The target is a minor tail protein from the Azeevirinae phages, or possibly one domain of it. Its site combines a largely nonpolar helical face with neighbouring strands and a loop rich in histidines and aromatic rings.

Target sequence: MGQIRTTKTVDTAYALADAELHGSTVTITIDGHAPETGTVSAHPTLPHGYWRFRPISGHRAPLSFHSSDVTEVIFE

The starting design is a helical minibinder of 86 residues: SEIRRLRKRADELFEELEKEYGKDAAISFQTDLARVARYLGSMDALNYYNELKKYSLELVKNNPRLRREIISFLKEVRRVVLAALQ

The predicted pose of the binder on its target:
């Protein structure tokens, strides 16, 4: 749990793809929202740049986002 | 290496696509490409390549110059994907 890796800009798309591939828990910062921790996967119905984020907290609904909405990805 | 050259070419295309179609469209292209790159060596990379191809050709369908550049780029990417499956 002590290892954190921060990724920005063009690396965001690659970080999201890497997190999906490995099932990694990440903390992401989405456009004006506080950072949130969870997992990412390709969006089930929206193609090309869209993702589904599932917070690790069961109290928050999954949300949809575009790669352009993310300013930071941190691997937990 | 060939992958580094393709990354440079991809960055050039990203700038052109952003200028012509906007940031969200260019980032969608980049995201599809990132999935191809991360899944290299598996059949999933080929499936993501097909998604990249569909998206980018539709995006540039009315721009002959960019269409030629995209087709050339896609041929190189496909070659890399297929080589990685061997």
């Amino acid at each position: 749990m002590g290892q954190i890796r921060t990724t920005k800009t063009v690396d965001t798309a690659y970080a999201l793809a890497d997190a999906e591939l490995h099932g990694s828990t990440v903390t992401i910062t989405i456009d004006g929202h506080a950072p949130e921790t969870g997992t990412v996967s390709a969006h089930p119905t929206l193609p090309h740049g869209y993702w589904r984020f599932r917070p690790i907290s069961g109290h928050r609904a999954p949300l949809s986002f575009h790669s352009s909405d993310v300013t930071e990805v941190i691997f937990e | 290496s060939e992958i580094r050259r393709l990354r440079k070419r991809a960055d050039e295309l990203f700038e052109e696509l952003e200028k012509e179609y906007g940031k969200d469209a260019a980032i969608s292209f980049q995201t599809d490409l990132a999935r191809v790159a991360r899944y290299l060596g598996s059949m999933d990379a080929l499936n993501y390549y097909n998604e990249l191809k569909k998206y980018s050709l539709e995006l540039v369908k009315n721009n002959p110059r960019l269409r030629r550049e995209i087709i050339s780029f896609l041929k190189e990417v496909r070659r890399v994907v297929l080589a990685a499956l061997q």

All structures and binding outcomes here are computed, not measured. The binder lays its second helix across the site, and each mutant is made from the best design so far, which I call the template.

We begin with D32→N on helix 2, where the aspartate rests against target H48 and hydrogen-bonds to it. The predicted outcome is a loss of binding. The mutant cannot be placed reliably, but since asparagine is nearly the same size, the charge or hydrogen-bonding pattern of the carboxylate probably matters.

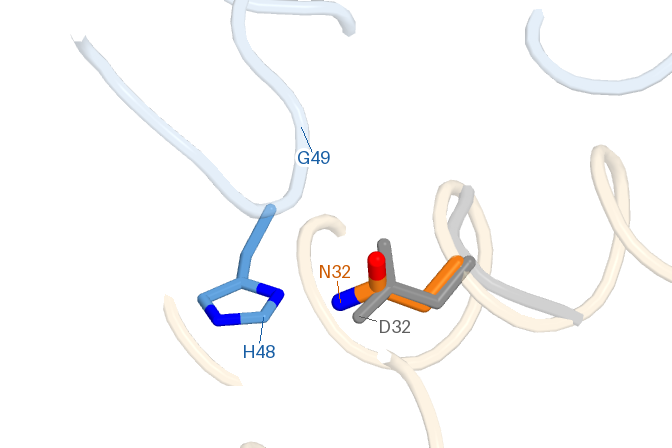
D32→N laid onto the template's pose near target H48 and G49, with the old side chain gray, the new one orange and target residues blue. Only one of the repeated predictions is pictured each time, with dashes for its possible hydrogen bonds; some don't hold up in repeat predictions, and the text doesn't count them.

D24→R replaces a helix 2 aspartate that hydrogen-bonds to target S68. In the model this helps binding greatly, and the mutant becomes the template. The arginine hydrogen-bonds to target Y50, lies against H66 and forms a salt bridge with D69. Its reach and positive charge seem to suit this aromatic, acidic corner.

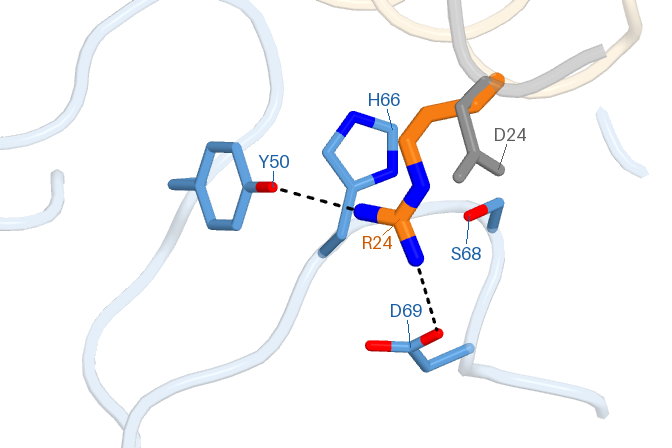
D24→R with target Y50, H66, S68 and D69.

Q30→W changes a helix 2 glutamine that touches target T9 and V10 and bonds to the V10 backbone. If tested, it should come out behind the template. Tryptophan keeps the interactions with V10 but leaves T9, so the rigid ring may fit this edge less well.

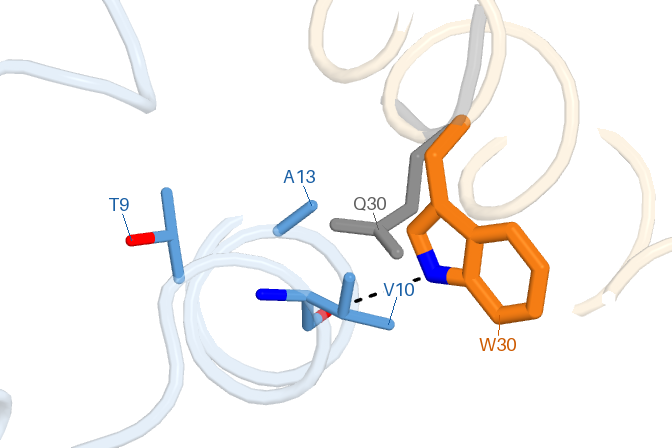
Q30→W with target T9, V10 and A13.

Y39→L sits at the far end of helix 2, where the tyrosine hydrogen-bonds to target E20 and leans on L21. This mutant is expected to bind far less tightly than the template. Leucine only grazes L21, and contacts fall away at binder positions 27, 30 and 32, suggesting that the tyrosine helps seat the whole helix.

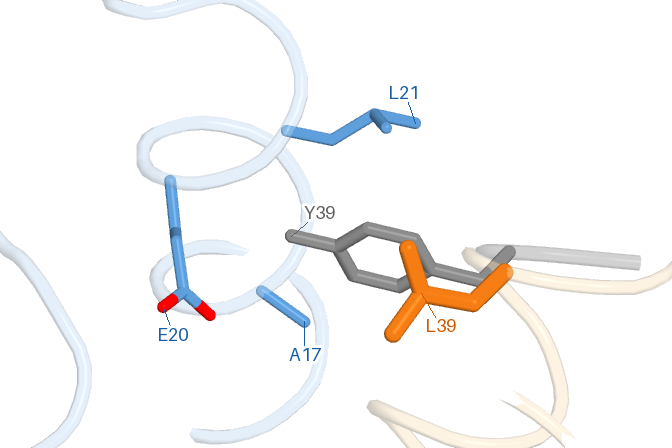
Y39→L with target A17, E20 and L21.

R24→N exchanges the arginine that meets target Y50, H66 and D69. Given this change, the model expects much diminished binding. Asparagine bonds only to target S68, as the original aspartate did, so simply removing the negative charge does not appear to reproduce arginine's advantage.

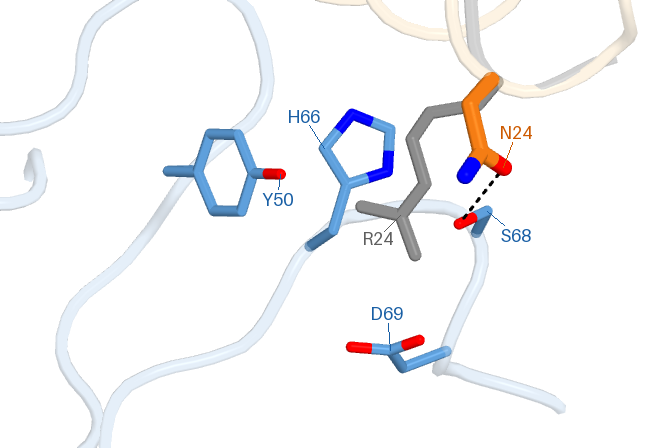
R24→N with target Y50, H66, S68 and D69.

In S28→D/Q30→I/Y39→R, the serine starts out bonded to target H66 and the H48 backbone, the glutamine on T9 and V10, and the tyrosine on E20 and L21. The computed outcome is weaker binding. The aspartate bonds to target H66 and the G49 backbone, isoleucine touches V10 without a hydrogen bond, and arginine pairs with E20. These look reasonable, and the contacts single out no culprit.

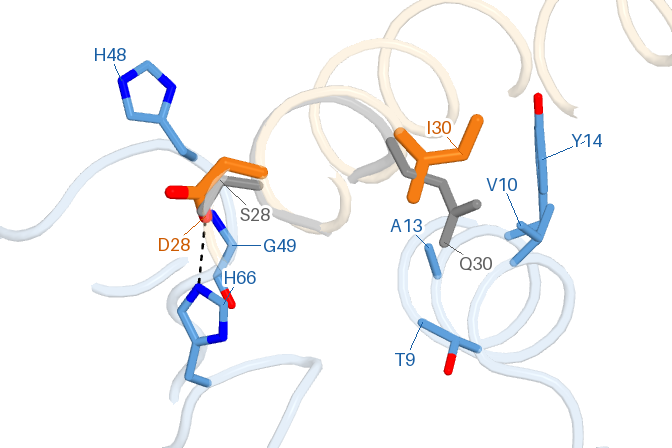
S28→D and Q30→I with target T9, V10, H48, G49 and H66.

Q30→F/A34→W/E51→T alters that glutamine again, along with an alanine against target A13 and Y14 and a helix 3 glutamate against target H48. Together they hurt predicted binding badly, and no dependable complex emerges. I suspect tryptophan cannot fit where alanine sat, though that change is not isolated.

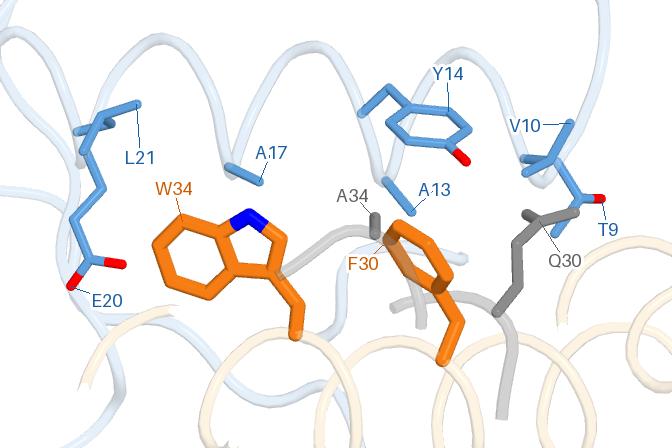
Q30→F and A34→W with target V10, A13, Y14, A17 and their neighbours.

K23→Y/I27→Y/T31→Y runs along one face of helix 2. The lysine brushes target T9, the isoleucine covers T9 and H66 through S68, and the threonine sits on G49 and W51 while bonding to S67. This mutant should finish far behind the template. Its placement is uncertain, but so many large rings plausibly hold the helix off the surface.

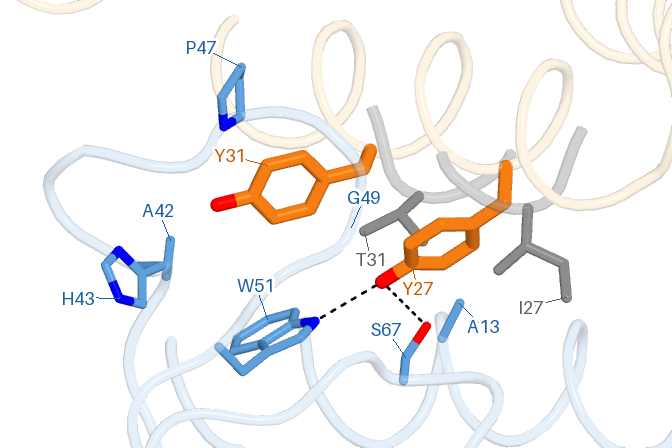
I27→Y and T31→Y with target A13, G49, W51, S67 and nearby residues.

I27→A/L33→F/Y55→F changes the same isoleucine, a leucine that just reaches target Y14, and a helix 3 tyrosine on target H48. The mutant is predicted to bind more tightly and becomes the template. Alanine retains only target S68, binder F33 settles against target Y14, and binder F55 stays on H48. The binder's F14 and K23 also gain contacts. Aromatic packing or a reseated helix could account for the gain.

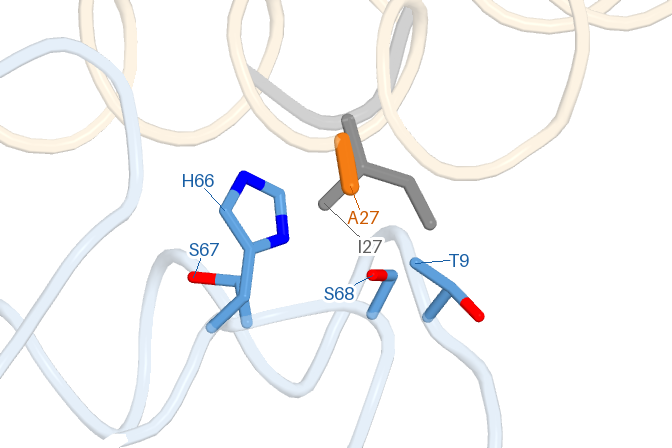
I27→A with target T9, H66, S67 and S68.

K54→E reverses a helix 3 charge that has no persistent partner on the target. The model expects essentially unaltered binding, and the template stays. The glutamate only skims target H48, presumably too peripheral to matter much.

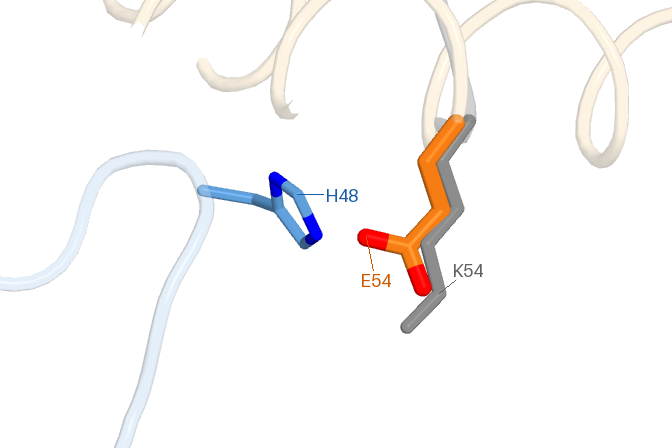
K54→E with target H48.

R38→A/D44→R/F55→Y replaces a helix 2 arginine that spans target Y14 and A17 and pairs with D18, a helix 3 aspartate with no lasting contact, and the phenylalanine on target H48. The predicted outcome is a gain in binding, and all three changes carry forward. Alanine sits on target A17, the new arginine just reaches E20, and tyrosine keeps H48. Binder D11 now bonds to target Y14, and binder K23 to target T9. A better overall fit may outweigh the salt bridges lost at binder positions 35 and 38.

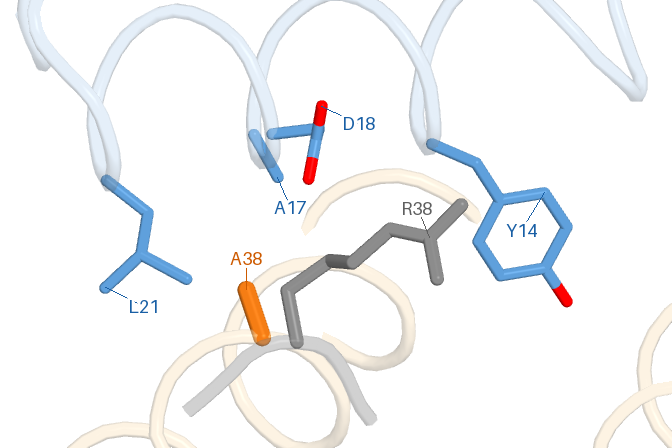
R38→A with target Y14, A17, D18 and L21.

R7→I/Y39→A/Y55→N involves a helix 1 arginine lying on target Y14, the tyrosine at target E20 and L21, and the tyrosine on target H48. Modelled binding suffers severely, with no trustworthy pose. Shortening residue 39 was already costly with leucine and probably contributes here.

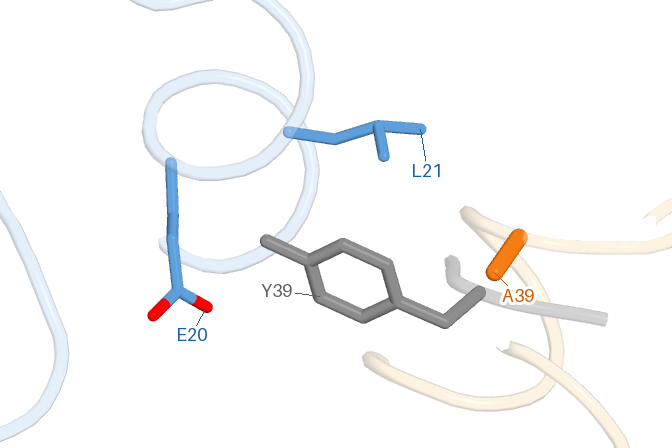
Y39→A with target E20 and L21.

In R24→M/T31→Y/R35→F, the first arginine contacts target Y50 and H66, and the threonine G49, W51 and S67. The second arginine lies over target A42 and W51 and bonds to the Y50 backbone. If tested, the mutant should trail the template. Methionine keeps the same neighbours, and both rings pack broadly around target W51. The extra packing may not repay the original hydrogen bonds, even though the tyrosine takes over the one to the backbone.

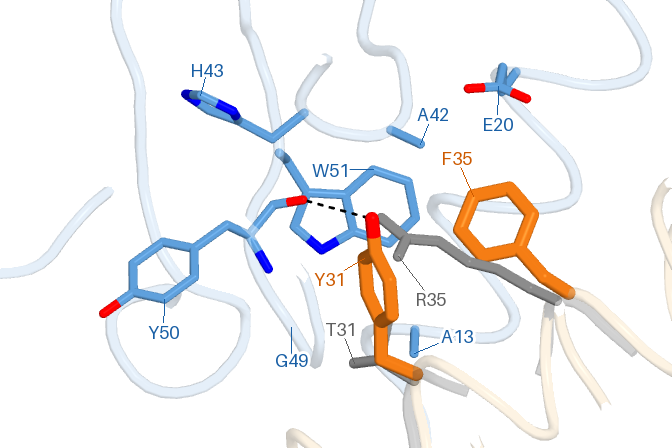
T31→Y and R35→F with target E20, A42, G49, Y50 and W51.

T31→V swaps the hydroxyl that bonds to target S67 for a methyl group. The mutant is expected to bind about as well as the template, which is retained. Valine keeps target G49 and W51 and adds A13, so a compact, branched shape seems to count for more than that hydrogen bond.

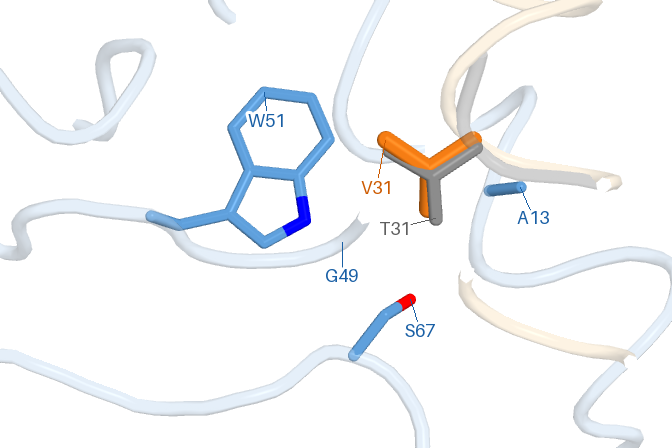
T31→V with target A13, G49, W51 and S67.

S28→L/T31→L/R35→V changes the serine at target H48 and H66, together with the threonine and arginine that share target W51. Here the model expects sharply reduced binding. The leucine at 28 touches target H48 and G49, the one at 31 meets A13 and W51, and valine reaches only A17. Losing the hydrogen bonds across the centre of the site is a likely cause.

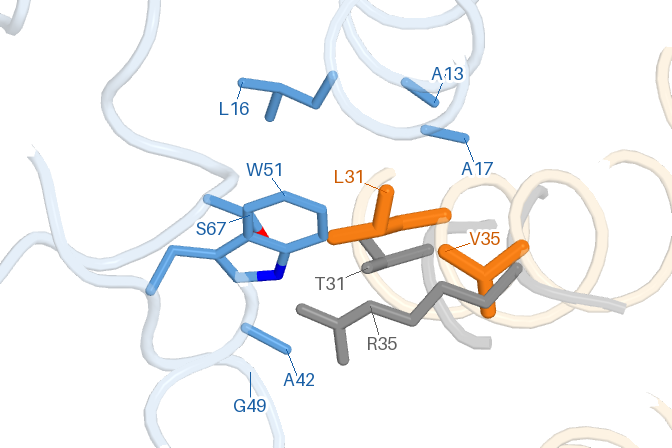
T31→L and R35→V with target A13, A17, A42, G49, W51 and S67.

A34→R replaces the alanine facing target A13 and Y14. The computed outcome is a large loss of binding. Arginine lies on target Y14 and A17, while binder D11 loses target V10 and binder K23 loses target T9. The long side chain probably shifts the binder, consistent with the earlier mutant carrying tryptophan here.

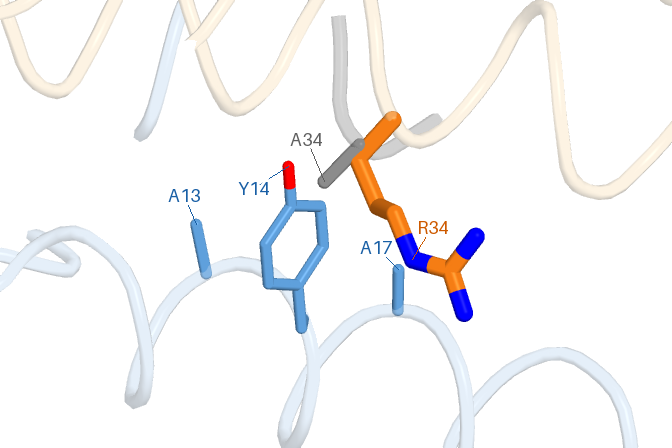
A34→R with target A13, Y14 and A17.

R24→N/F33→V/Y55→Q changes the arginine at target Y50 and H66 and the rings on target Y14 and H48. The combination hurts predicted binding greatly. Asparagine keeps only H66, valine hardly reaches Y14, and glutamine finds no stable partner. R24→N was very costly alone, so it may explain much of this.

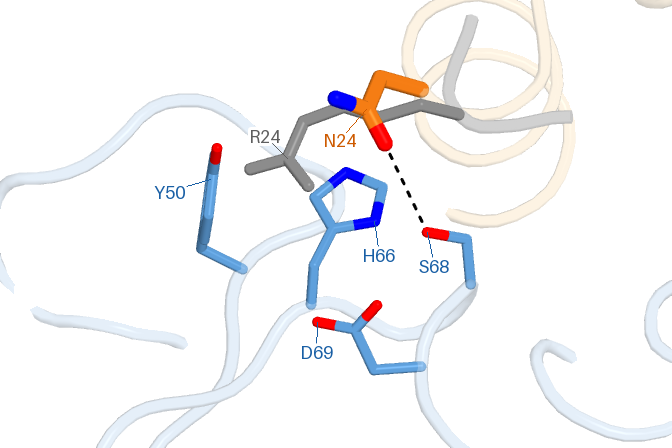
R24→N with target Y50, H66, S68 and D69.

The best design overall is D24→R/I27→A/L33→F/R38→A/D44→R relative to the start, with a confidently modelled interface and far better predicted binding: SEIRRLRKRADELFEELEKEYGKRAAASFQTDFARVAAYLGSMRALNYYNELKKYSLELVKNNPRLRREIISFLKEVRRVVLAALQ

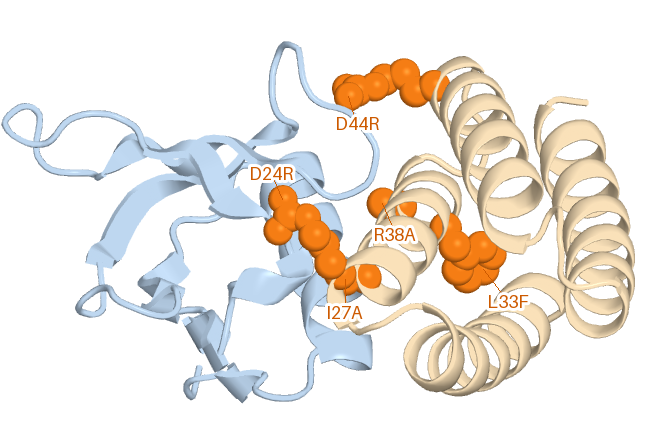
The whole final complex, with the target pale blue, the binder pale orange and side chains that differ from the start as orange spheres.

Against this target, the predictions favor a helix with long side chains at its ends and compact ones where it approaches closely. The clearest preferences are arginine at binder position 24, reaching target Y50 and H66; tyrosine at 39, meeting target E20 and L21; aspartate at 32, bonded to target H48; and alanine at 34, against the target helix. Binder position 31 accepts threonine or valine.

Combined changes give more tentative support to the binder's S28 and R35 for central hydrogen bonds, to alanines at 27 and 38, and to aromatic rings at 33 and 55, against target Y14 and H48 respectively. The predictions argue against short side chains at binder positions 24 and 39, bulk at 34, tryptophan at 30, and wholesale exchange of the central polar residues for hydrophobic ones.